# Mutating a nanobody against a UPF0223 protein

The target is UPF0223 protein H1Z91_10450, from Bacillota.

Target sequence: MQEYQYPLDLDWTTDEMVIVMKMWEDLERANEKGINNEAFLKTYQQFKTVVKSIGEEKRLGREFEKASGYSLYRTVQQAKKNPNKNLRMNG

Starting nanobody, numbered sequentially along the chain: QGQLVESGGGLVQPGGSLRLSCADAGDISTVLFLAWYRQAPGKERELVARIKLFGSADYADFVKGRFTISRDNAKSTLYLQMNSLKPEDTAMYYCARARIWSTSVSAVDYWGQGTRVTVSA

Computed backbone of the complex, before any changes:
């Protein structure tokens, strides 16, 4: 059963919301069909401009992982190991 | 505000193609999930295809390879390109928007009025 909501913060502006939504969608791509590692890390850099504190990033990442099964932390670490093309978190 | 208006349905022979459109009077650039559902007479509404804000898409097993969902956020329009149509594709087709990534009809926030697709010889 794949039913979940994206973690949201009502204090985000529209532009901030769009940036964060892209992080969640690219995290899903990385864990499902795959994604270019450089593109994924660029999205992560933009996400960090909105979610600046490490504590908040961990909280949101855990919330998303609890809902989806996909780990922001592990996916970012994997993308950094091989900054070349295409990340797919299936093995 | 979501007023969803489907168009593009019609009568088509088996093997034919149709392109469905769903226009939203509101801005869809922050609408997380859009989808096409269908309902054949006497059957429950079922997911056909769904698409996320930045274009990631899923398809029901019965339509993979034949249909393509897409969204144009600038035009506030959702599309379904339907190729290689079969008689069993005959149904009312509905566009939908949701904030929950789910195949359940109960997760849909807004439905369109539907457009009829008939595939018969």
């Amino acid at each position: 059963m794949q039913e979940y909501q994206y973690p949201l913060d009502l204090d985000w502006t529209t532009d901030e919301m769009v940036i964060v939504m892209k992080m969640w969608e690219d995290l899903e791509r990385a864990n499902e069909k795959g994604i270019n590692n450089e593109a994924f890390l660029k999205t992560y850099q933009q996400f960090k401009t909105v979610v600046k504190s490490i504590g908040e990033e961990k909280r949101l990442g855990r919330e998303f992982e609890k809902a989806s099964g996909y780990s922001l932390y592990r996916t970012v670490q994997q993308a950094k190991k091989n900054p070349n093309k295409n990340l797919r978190m299936n093995g | 505000q979501g007023q969803l208006v489907e168009s593009g349905g019609g009568l088509v022979q088996p093997g034919g193609s149709l392109r469905l459109s769903c226009a939203d009077a509101g801005d869809i650039s922050t609408v997380l999930f859009l989808a096409w559902y269908r309902q054949a007479p006497g059957k429950e509404r079922e997911l056909v295809a769904r698409i996320k804000l930045f274009g990631s898409a899923d398809y029901a097993d019965f339509v993979k390879g034949r249909f393509t969902i897409s969204r144009d956020n600038a035009k506030s329009t959702l599309y379904l390109q339907m190729n290689s149509l079969k008689p069993e594709d005959t149904a009312m087709y509905y566009c939908a928007r949701a904030r929950i990534w789910s195949t359940s009809v109960s997760a849909v926030d807004y439905w369109g009025q539907g457009t009829r697709v008939t595939v018969s010889a």

All structures and binding effects here, however plausible, are computed predictions rather than measurements.

1. K52G removes a long, positively charged side chain from the binder's CDR2 loop. The starting design has no reliable pose on the target, so Lys52 has no assignable contacts. For K52G, predicted binding is lower, and the start remains the working design. The variant cannot be placed reliably either, so contacts do not explain the loss.

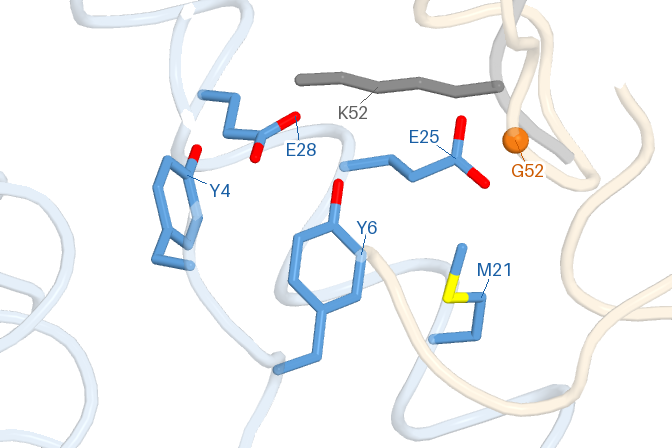
K52G near target Tyr6, Glu25 and Glu28, with the old side chain in gray, the new residue in orange and target residues in blue. Dashes in these pictures mark polar contacts in a single prediction; the text goes by what most predictions agree on, which may be fewer bonds.

2. I100L moves the branch point of a hydrophobic side chain in CDR3, where the partners of Ile100 are likewise uncertain. The prediction suggests a neutral change, and the mutation is not kept. Leu100 rests against target Gln5, a contact that brings no evident advantage.

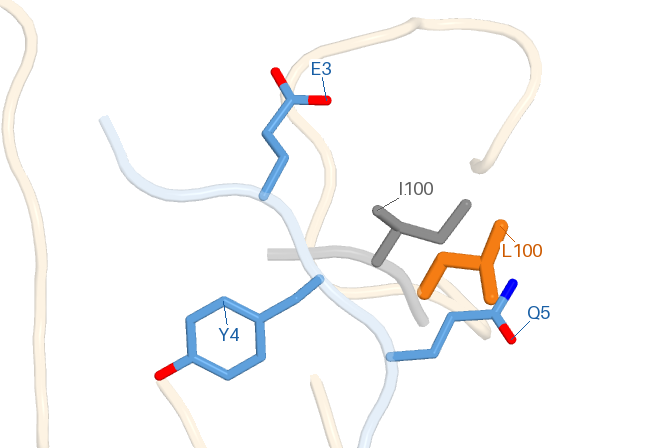
I100L with target Glu3, Tyr4 and Gln5.

3. I100T replaces the same isoleucine with a smaller, partly polar residue. It is expected to leave the binder about as potent as the working design, so Ile100 stays. Thr100 also lies against target Gln5, suggesting that several modestly sized side chains can serve here.

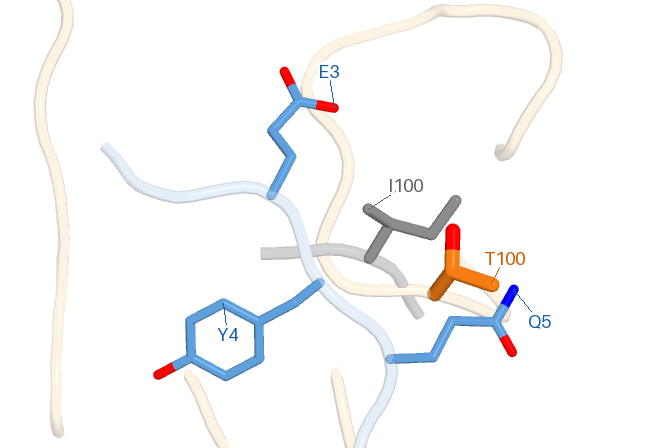
I100T with target Glu3, Tyr4 and Gln5.

4. F54L trades an aromatic ring in CDR2, still without defined contacts, for a smaller aliphatic group. With F54L present, the binder's hold is predicted to loosen, and Phe54 stays. No dependable pose emerges, so the result only hints that the ring is useful.

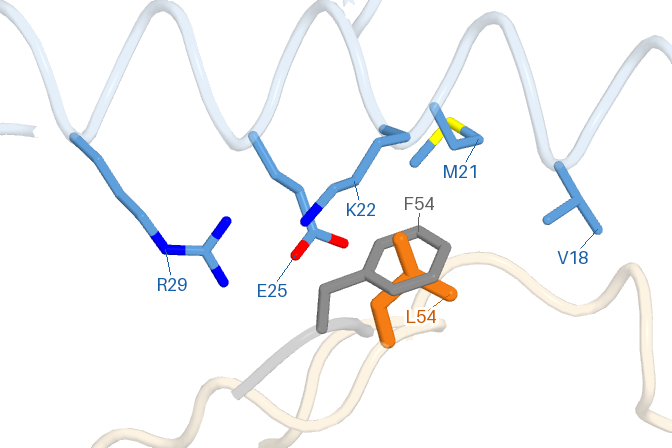
F54L with target Val18, Met21, Lys22, Glu25 and Arg29.

5. S56Y puts a large phenolic side chain in place of a CDR2 serine whose contacts are unresolved. In the S56Y variant, the modelled hold is stronger, and this becomes the working design. The complex now has a defined pose. Tyr56 lies along target Glu25, Glu28, Arg29, Glu32 and Lys33, hydrogen bonding to Glu32 through its side chain and to Glu25 through its backbone. Tyrosine plausibly suits this charged surface because its ring can cover the carbon stems of long side chains while its hydroxyl meets a polar tip.

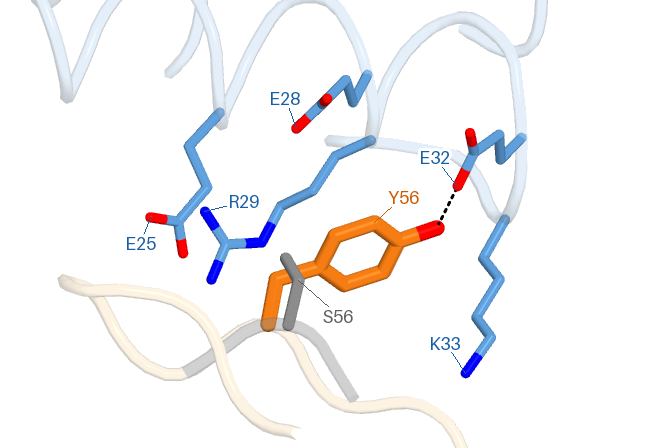
S56Y with target Glu25, Glu28, Arg29, Glu32 and Lys33.

6. F54K introduces a flexible, positive side chain in CDR2. In the working design, Phe54 sits against target Val18, Met21, Lys22 and Glu25, and its backbone hydrogen bonds to Glu25 and Arg29 on the same helix. The variant is predicted to underperform the working design by a wide margin and is dropped. It has no settled pose, probably because lysine cannot replace a broad ring on this partly hydrophobic patch.

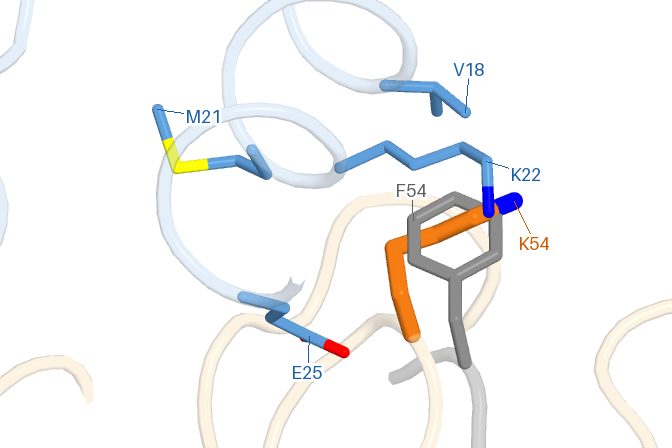
F54K with target Val18, Met21, Lys22 and Glu25.

7. S104R places arginine in CDR3, where Ser104 makes no consistent contact with the target. For S104R, predicted binding is higher, and the mutation joins S56Y in the working design. Arg104 forms a salt bridge with target Glu3. Its length and charge likely let it reach a partner that serine cannot.

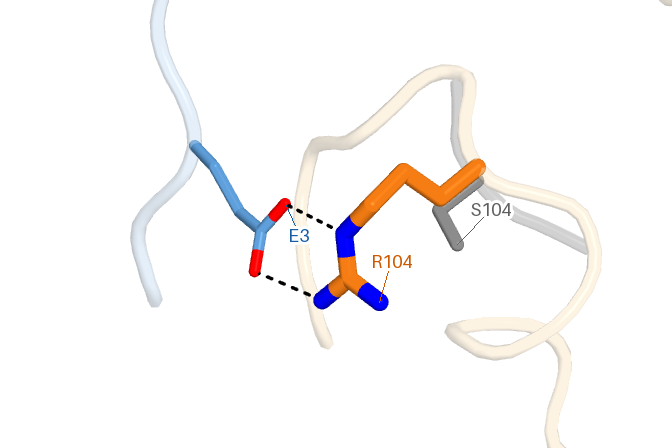
S104R with target Glu3.

8. W101Y shrinks an aromatic residue in CDR3. Trp101 leans on target Tyr4, and their backbones share a hydrogen bond. By the prediction, this is probably a much worse binder, so Trp101 stays. Tyr101 keeps the backbone bond but loses the packing, and binder Ile100 no longer rests on target Glu3. The larger indole ring seems to help seat this loop against the target's N-terminal segment.

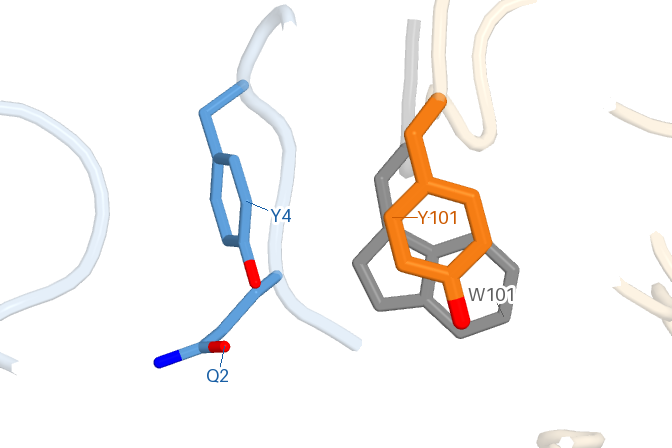
W101Y with target Gln2 and Tyr4.

9. T30G/A57K alters two loops. Thr30 in CDR1 only grazes target Thr14 and Val18, while Ala57 in CDR2 hydrogen bonds through its backbone to target Lys33. The pair is expected to make the binder less potent and is set aside. Gly30 has no lasting contact, Lys57 retains the backbone bond, and binder Arg104 gains packing against target Glu3. A floppier CDR1 or a positive charge near target Lys33 could be responsible, but the two effects cannot be separated.

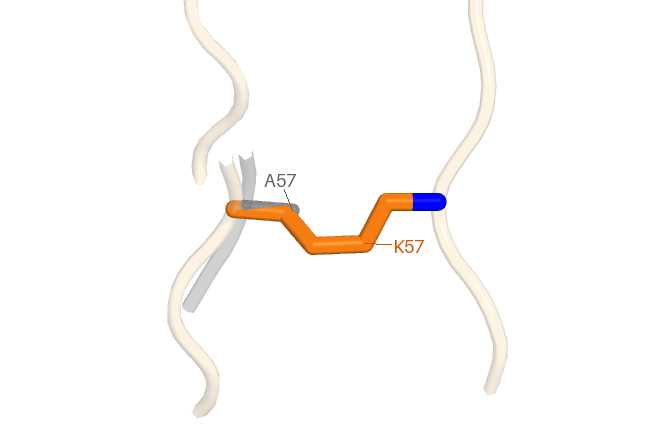
A57K, with no target residue close enough to be drawn.

10. F54L returns, now in a design where Phe54 covers target Val18, Met21, Lys22 and Glu25. With leucine there, the hold is predicted to loosen sharply, and the working design is unchanged. The variant loses its defined pose. Leucine falls short in both backgrounds, which suggests that the site needs the size and flat shape of the ring as well as its hydrophobicity.

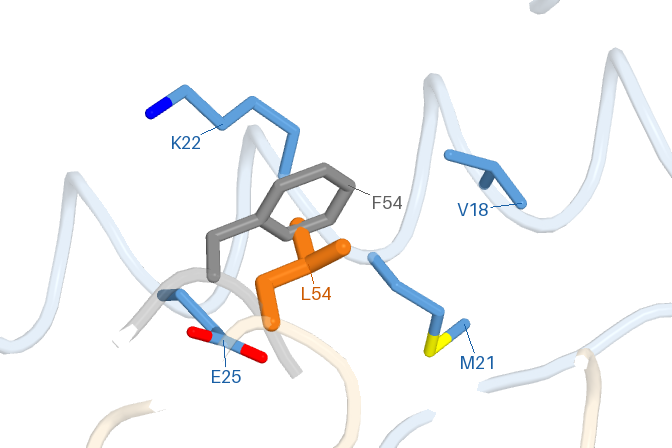
F54L with target Val18, Met21, Lys22 and Glu25.

11. K52S/W101Y changes CDR2 and CDR3 together. Binder Lys52 lies against target Glu25 and Glu28, forming a salt bridge with the latter, while Trp101 engages target Tyr4. In this variant the modelled hold is far weaker, and neither mutation is kept. There is no trustworthy pose to inspect. Losing the salt bridge may hurt, but W101Y alone already carries a large penalty, so the share due to serine is unknown.

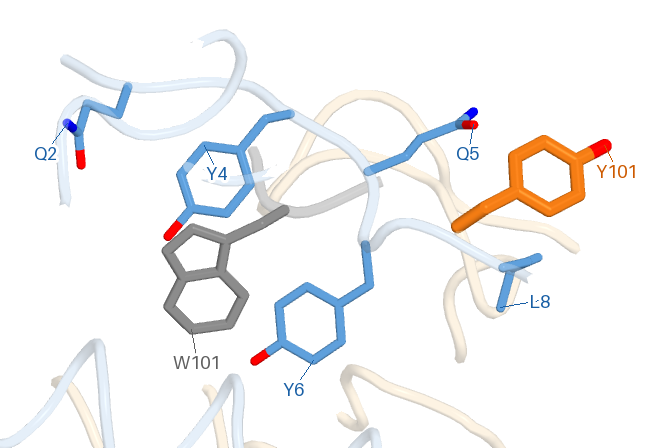
W101Y, with the variant laid onto the earlier design's pose beside target Gln2, Tyr4, Gln5, Tyr6 and Leu8.

12. G55T adds a branched side chain to a CDR2 glycine whose backbone hydrogen bonds to target Glu25. The variant falls far below the working design in predicted binding and is discarded. Thr55 keeps that bond, but binder Phe54 loses its packing with target Met21 and its backbone bond to Arg29, and binder Trp101 loses its packing with target Tyr4. Glycine probably permits a tight turn or close approach that threonine disturbs, with effects reaching across the interface.

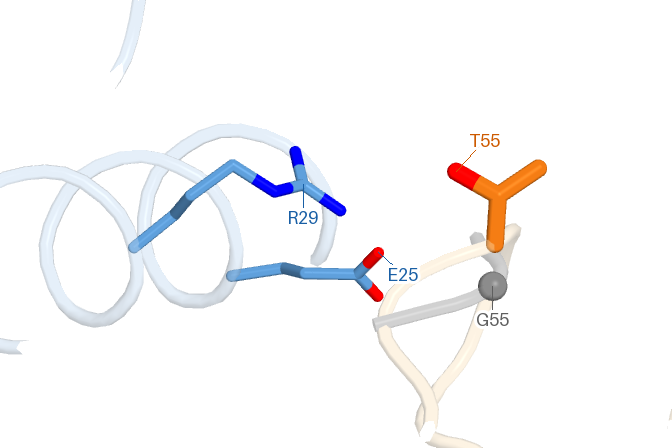
G55T with target Glu25 and Arg29.

13. I100Y installs an aromatic ring in CDR3, where Ile100 nestles against target Glu3 and Gln5. It is expected to render the binder much less potent, and Ile100 stays. The variant has no reliable pose. Since leucine and threonine are tolerated in the starting design, excess bulk is the likely problem.

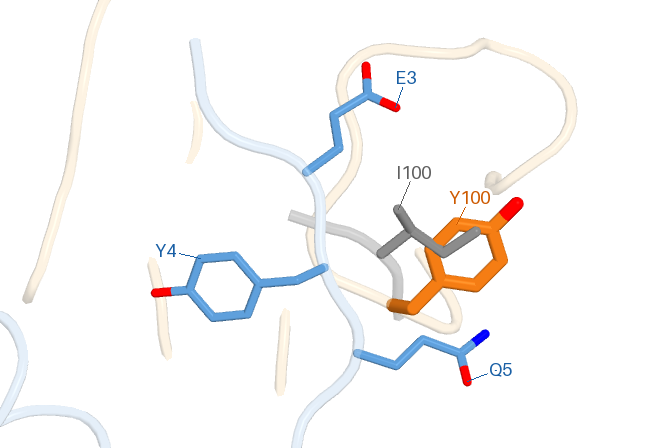
I100Y with target Glu3, Tyr4 and Gln5.

14. F54E substitutes a carboxylate for the CDR2 ring that covers target Val18, Met21, Lys22 and Glu25. With F54E present, the computed hold loosens greatly, and the mutation is rejected. Again no clear pose forms. Glutamate may be repelled by target Glu25, but loss of the ring is the simplest explanation that also covers lysine and leucine.

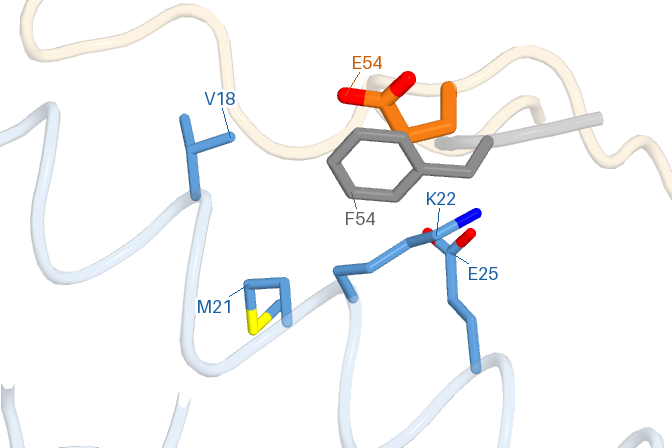
F54E with target Val18, Met21, Lys22 and Glu25.

15. K52R/S102T makes two conservative substitutions. Lys52 in CDR2 touches target Glu25 and pairs with Glu28, while Ser102 in CDR3 touches and hydrogen bonds to target Glu3. In this variant the predicted hold is much stronger, and both mutations enter the working design. Arg52 keeps the lysine's contacts and adds a hydrogen bond to target Tyr6, while Thr102 preserves those of the serine. Elsewhere, binder Arg50 bonds to the backbone of target Gln2, and binder Arg104 packs against target Glu3. Against this, binder Leu32 loses its packing with target Tyr6, binder Ala57 loses its bond to target Lys33, and binder Asp58 nears the like charge of target Glu32. Arginine's broad guanidinium group can serve several partners at once, a plausible source of the gain, though neither mutation is tested alone.

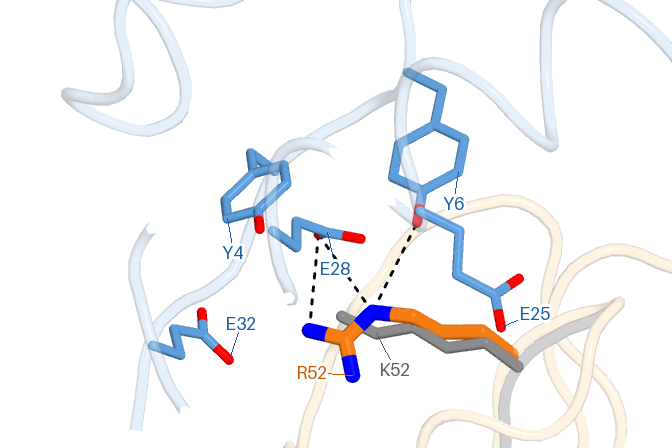
K52R with target Tyr4, Tyr6, Glu25, Glu28 and Glu32.

16. R50E/L53Y reverses a charge and enlarges a side chain in CDR2. Binder Arg50 touches target Met1 and bonds to the Gln2 backbone, while the backbone of binder Leu53 bonds to target Glu25. The variant is computed to underperform the working design severely and is dropped. The pose shifts: Glu50 still touches target Met1 and Tyr53 just brushes target Val18 and Glu25, but both hydrogen bonds are gone. Binder Ile100 leaves target Glu3 and Gln5, and Trp101 loses its backbone bond to target Tyr4. New contacts, including binder Trp101 against target Met17, apparently cannot make up for this. Either mutation could drive the shift.

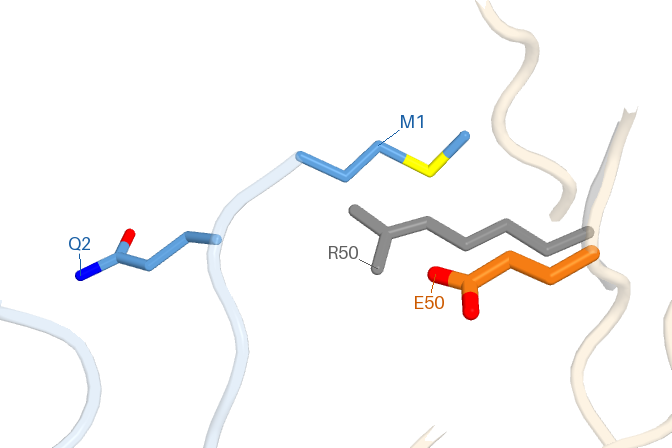
R50E with target Met1 and Gln2.

17. T103Y enlarges a CDR3 residue that touches only target Met1. For T103Y, predicted binding is higher, and the working design takes it up. Tyr103 spreads across target Met1, Gln2 and Glu3, so broader coverage of the N-terminus is the likely benefit.

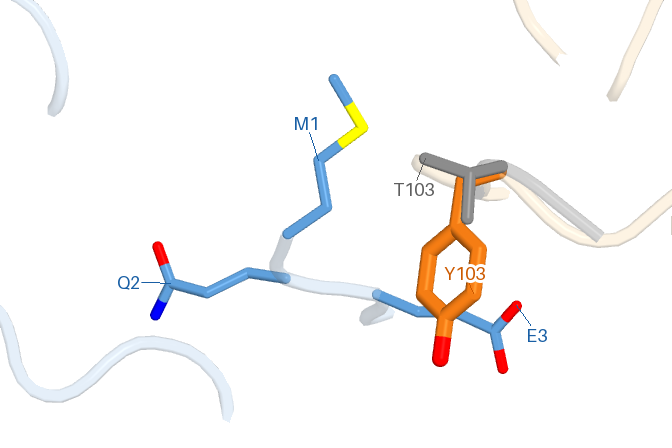
T103Y with target Met1, Gln2 and Glu3.

18. Y56S/Y103S replaces two binder tyrosines with serine. Tyr56 contacts target Glu25, Glu28, Arg29, Glu32 and Lys33, and Tyr103 covers the target's first three residues. The prediction marks this as probably a neutral change, and the working design keeps both tyrosines. Ser103 touches only target Met1. Ser56 touches target Glu25 and Arg29, keeping the backbone bond to Glu25 and adding one from its hydroxyl. Binder Arg52 switches its hydrogen bond from target Tyr6 to Tyr4 and gains a salt bridge with Glu32, while binder Leu32 regains target Tyr6. These adjustments may offset the lost packing, suggesting that the value of the tyrosines depends on their surroundings.

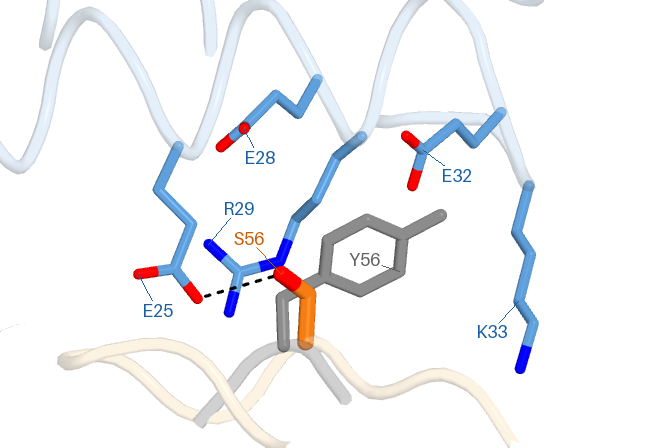
Y56S with target Glu25, Glu28, Arg29, Glu32 and Lys33.

The best design overall carries K52R/S56Y/S102T/T103Y/S104R. It is predicted to bind far better than the start, with a confidently modelled interface.

Final sequence: QGQLVESGGGLVQPGGSLRLSCADAGDISTVLFLAWYRQAPGKERELVARIRLFGYADYADFVKGRFTISRDNAKSTLYLQMNSLKPEDTAMYYCARARIWTYRVSAVDYWGQGTRVTVSA

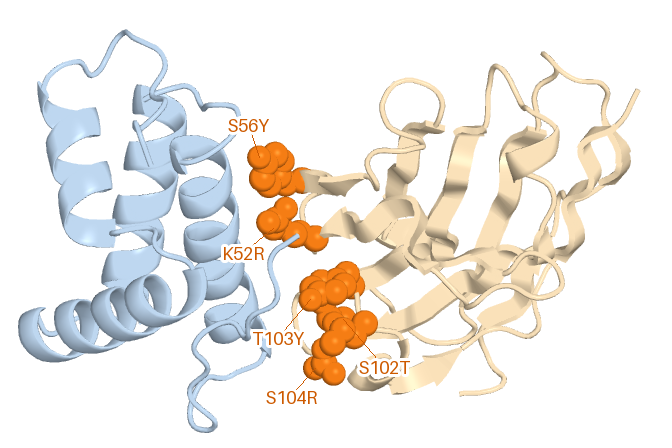
The whole final complex, with the target in pale blue, the binder in pale orange and side chains that differ from the start as orange spheres.

The predictions favor a binder that grips two parts of this target. CDR2 takes the helix running through target Val18 to Arg29. It needs the ring of Phe54 on the hydrophobic patch, with Gly55 beside it, in a stretch whose backbone bonds repeatedly to target Glu25. Binder position 52 favors a long positive side chain facing target Glu28, with arginine faring best when introduced alongside Thr102.

CDR3 takes the target's N-terminal segment. Here the predictions favor a modest side chain at binder position 100, Trp101 against target Tyr4, and a hydroxyl at 102 and arginine at 104 facing target Glu3. Binder tyrosines at 56 and 103 each help when introduced, although the final design tolerates serine at both together.

The changes to avoid in the binder are charged or aliphatic replacements for Phe54, a branched residue at 55, a bulky ring at 100 and a smaller ring at 101. Stripping the side chain from position 52 is also disfavored, as are the pairs T30G/A57K and R50E/L53Y.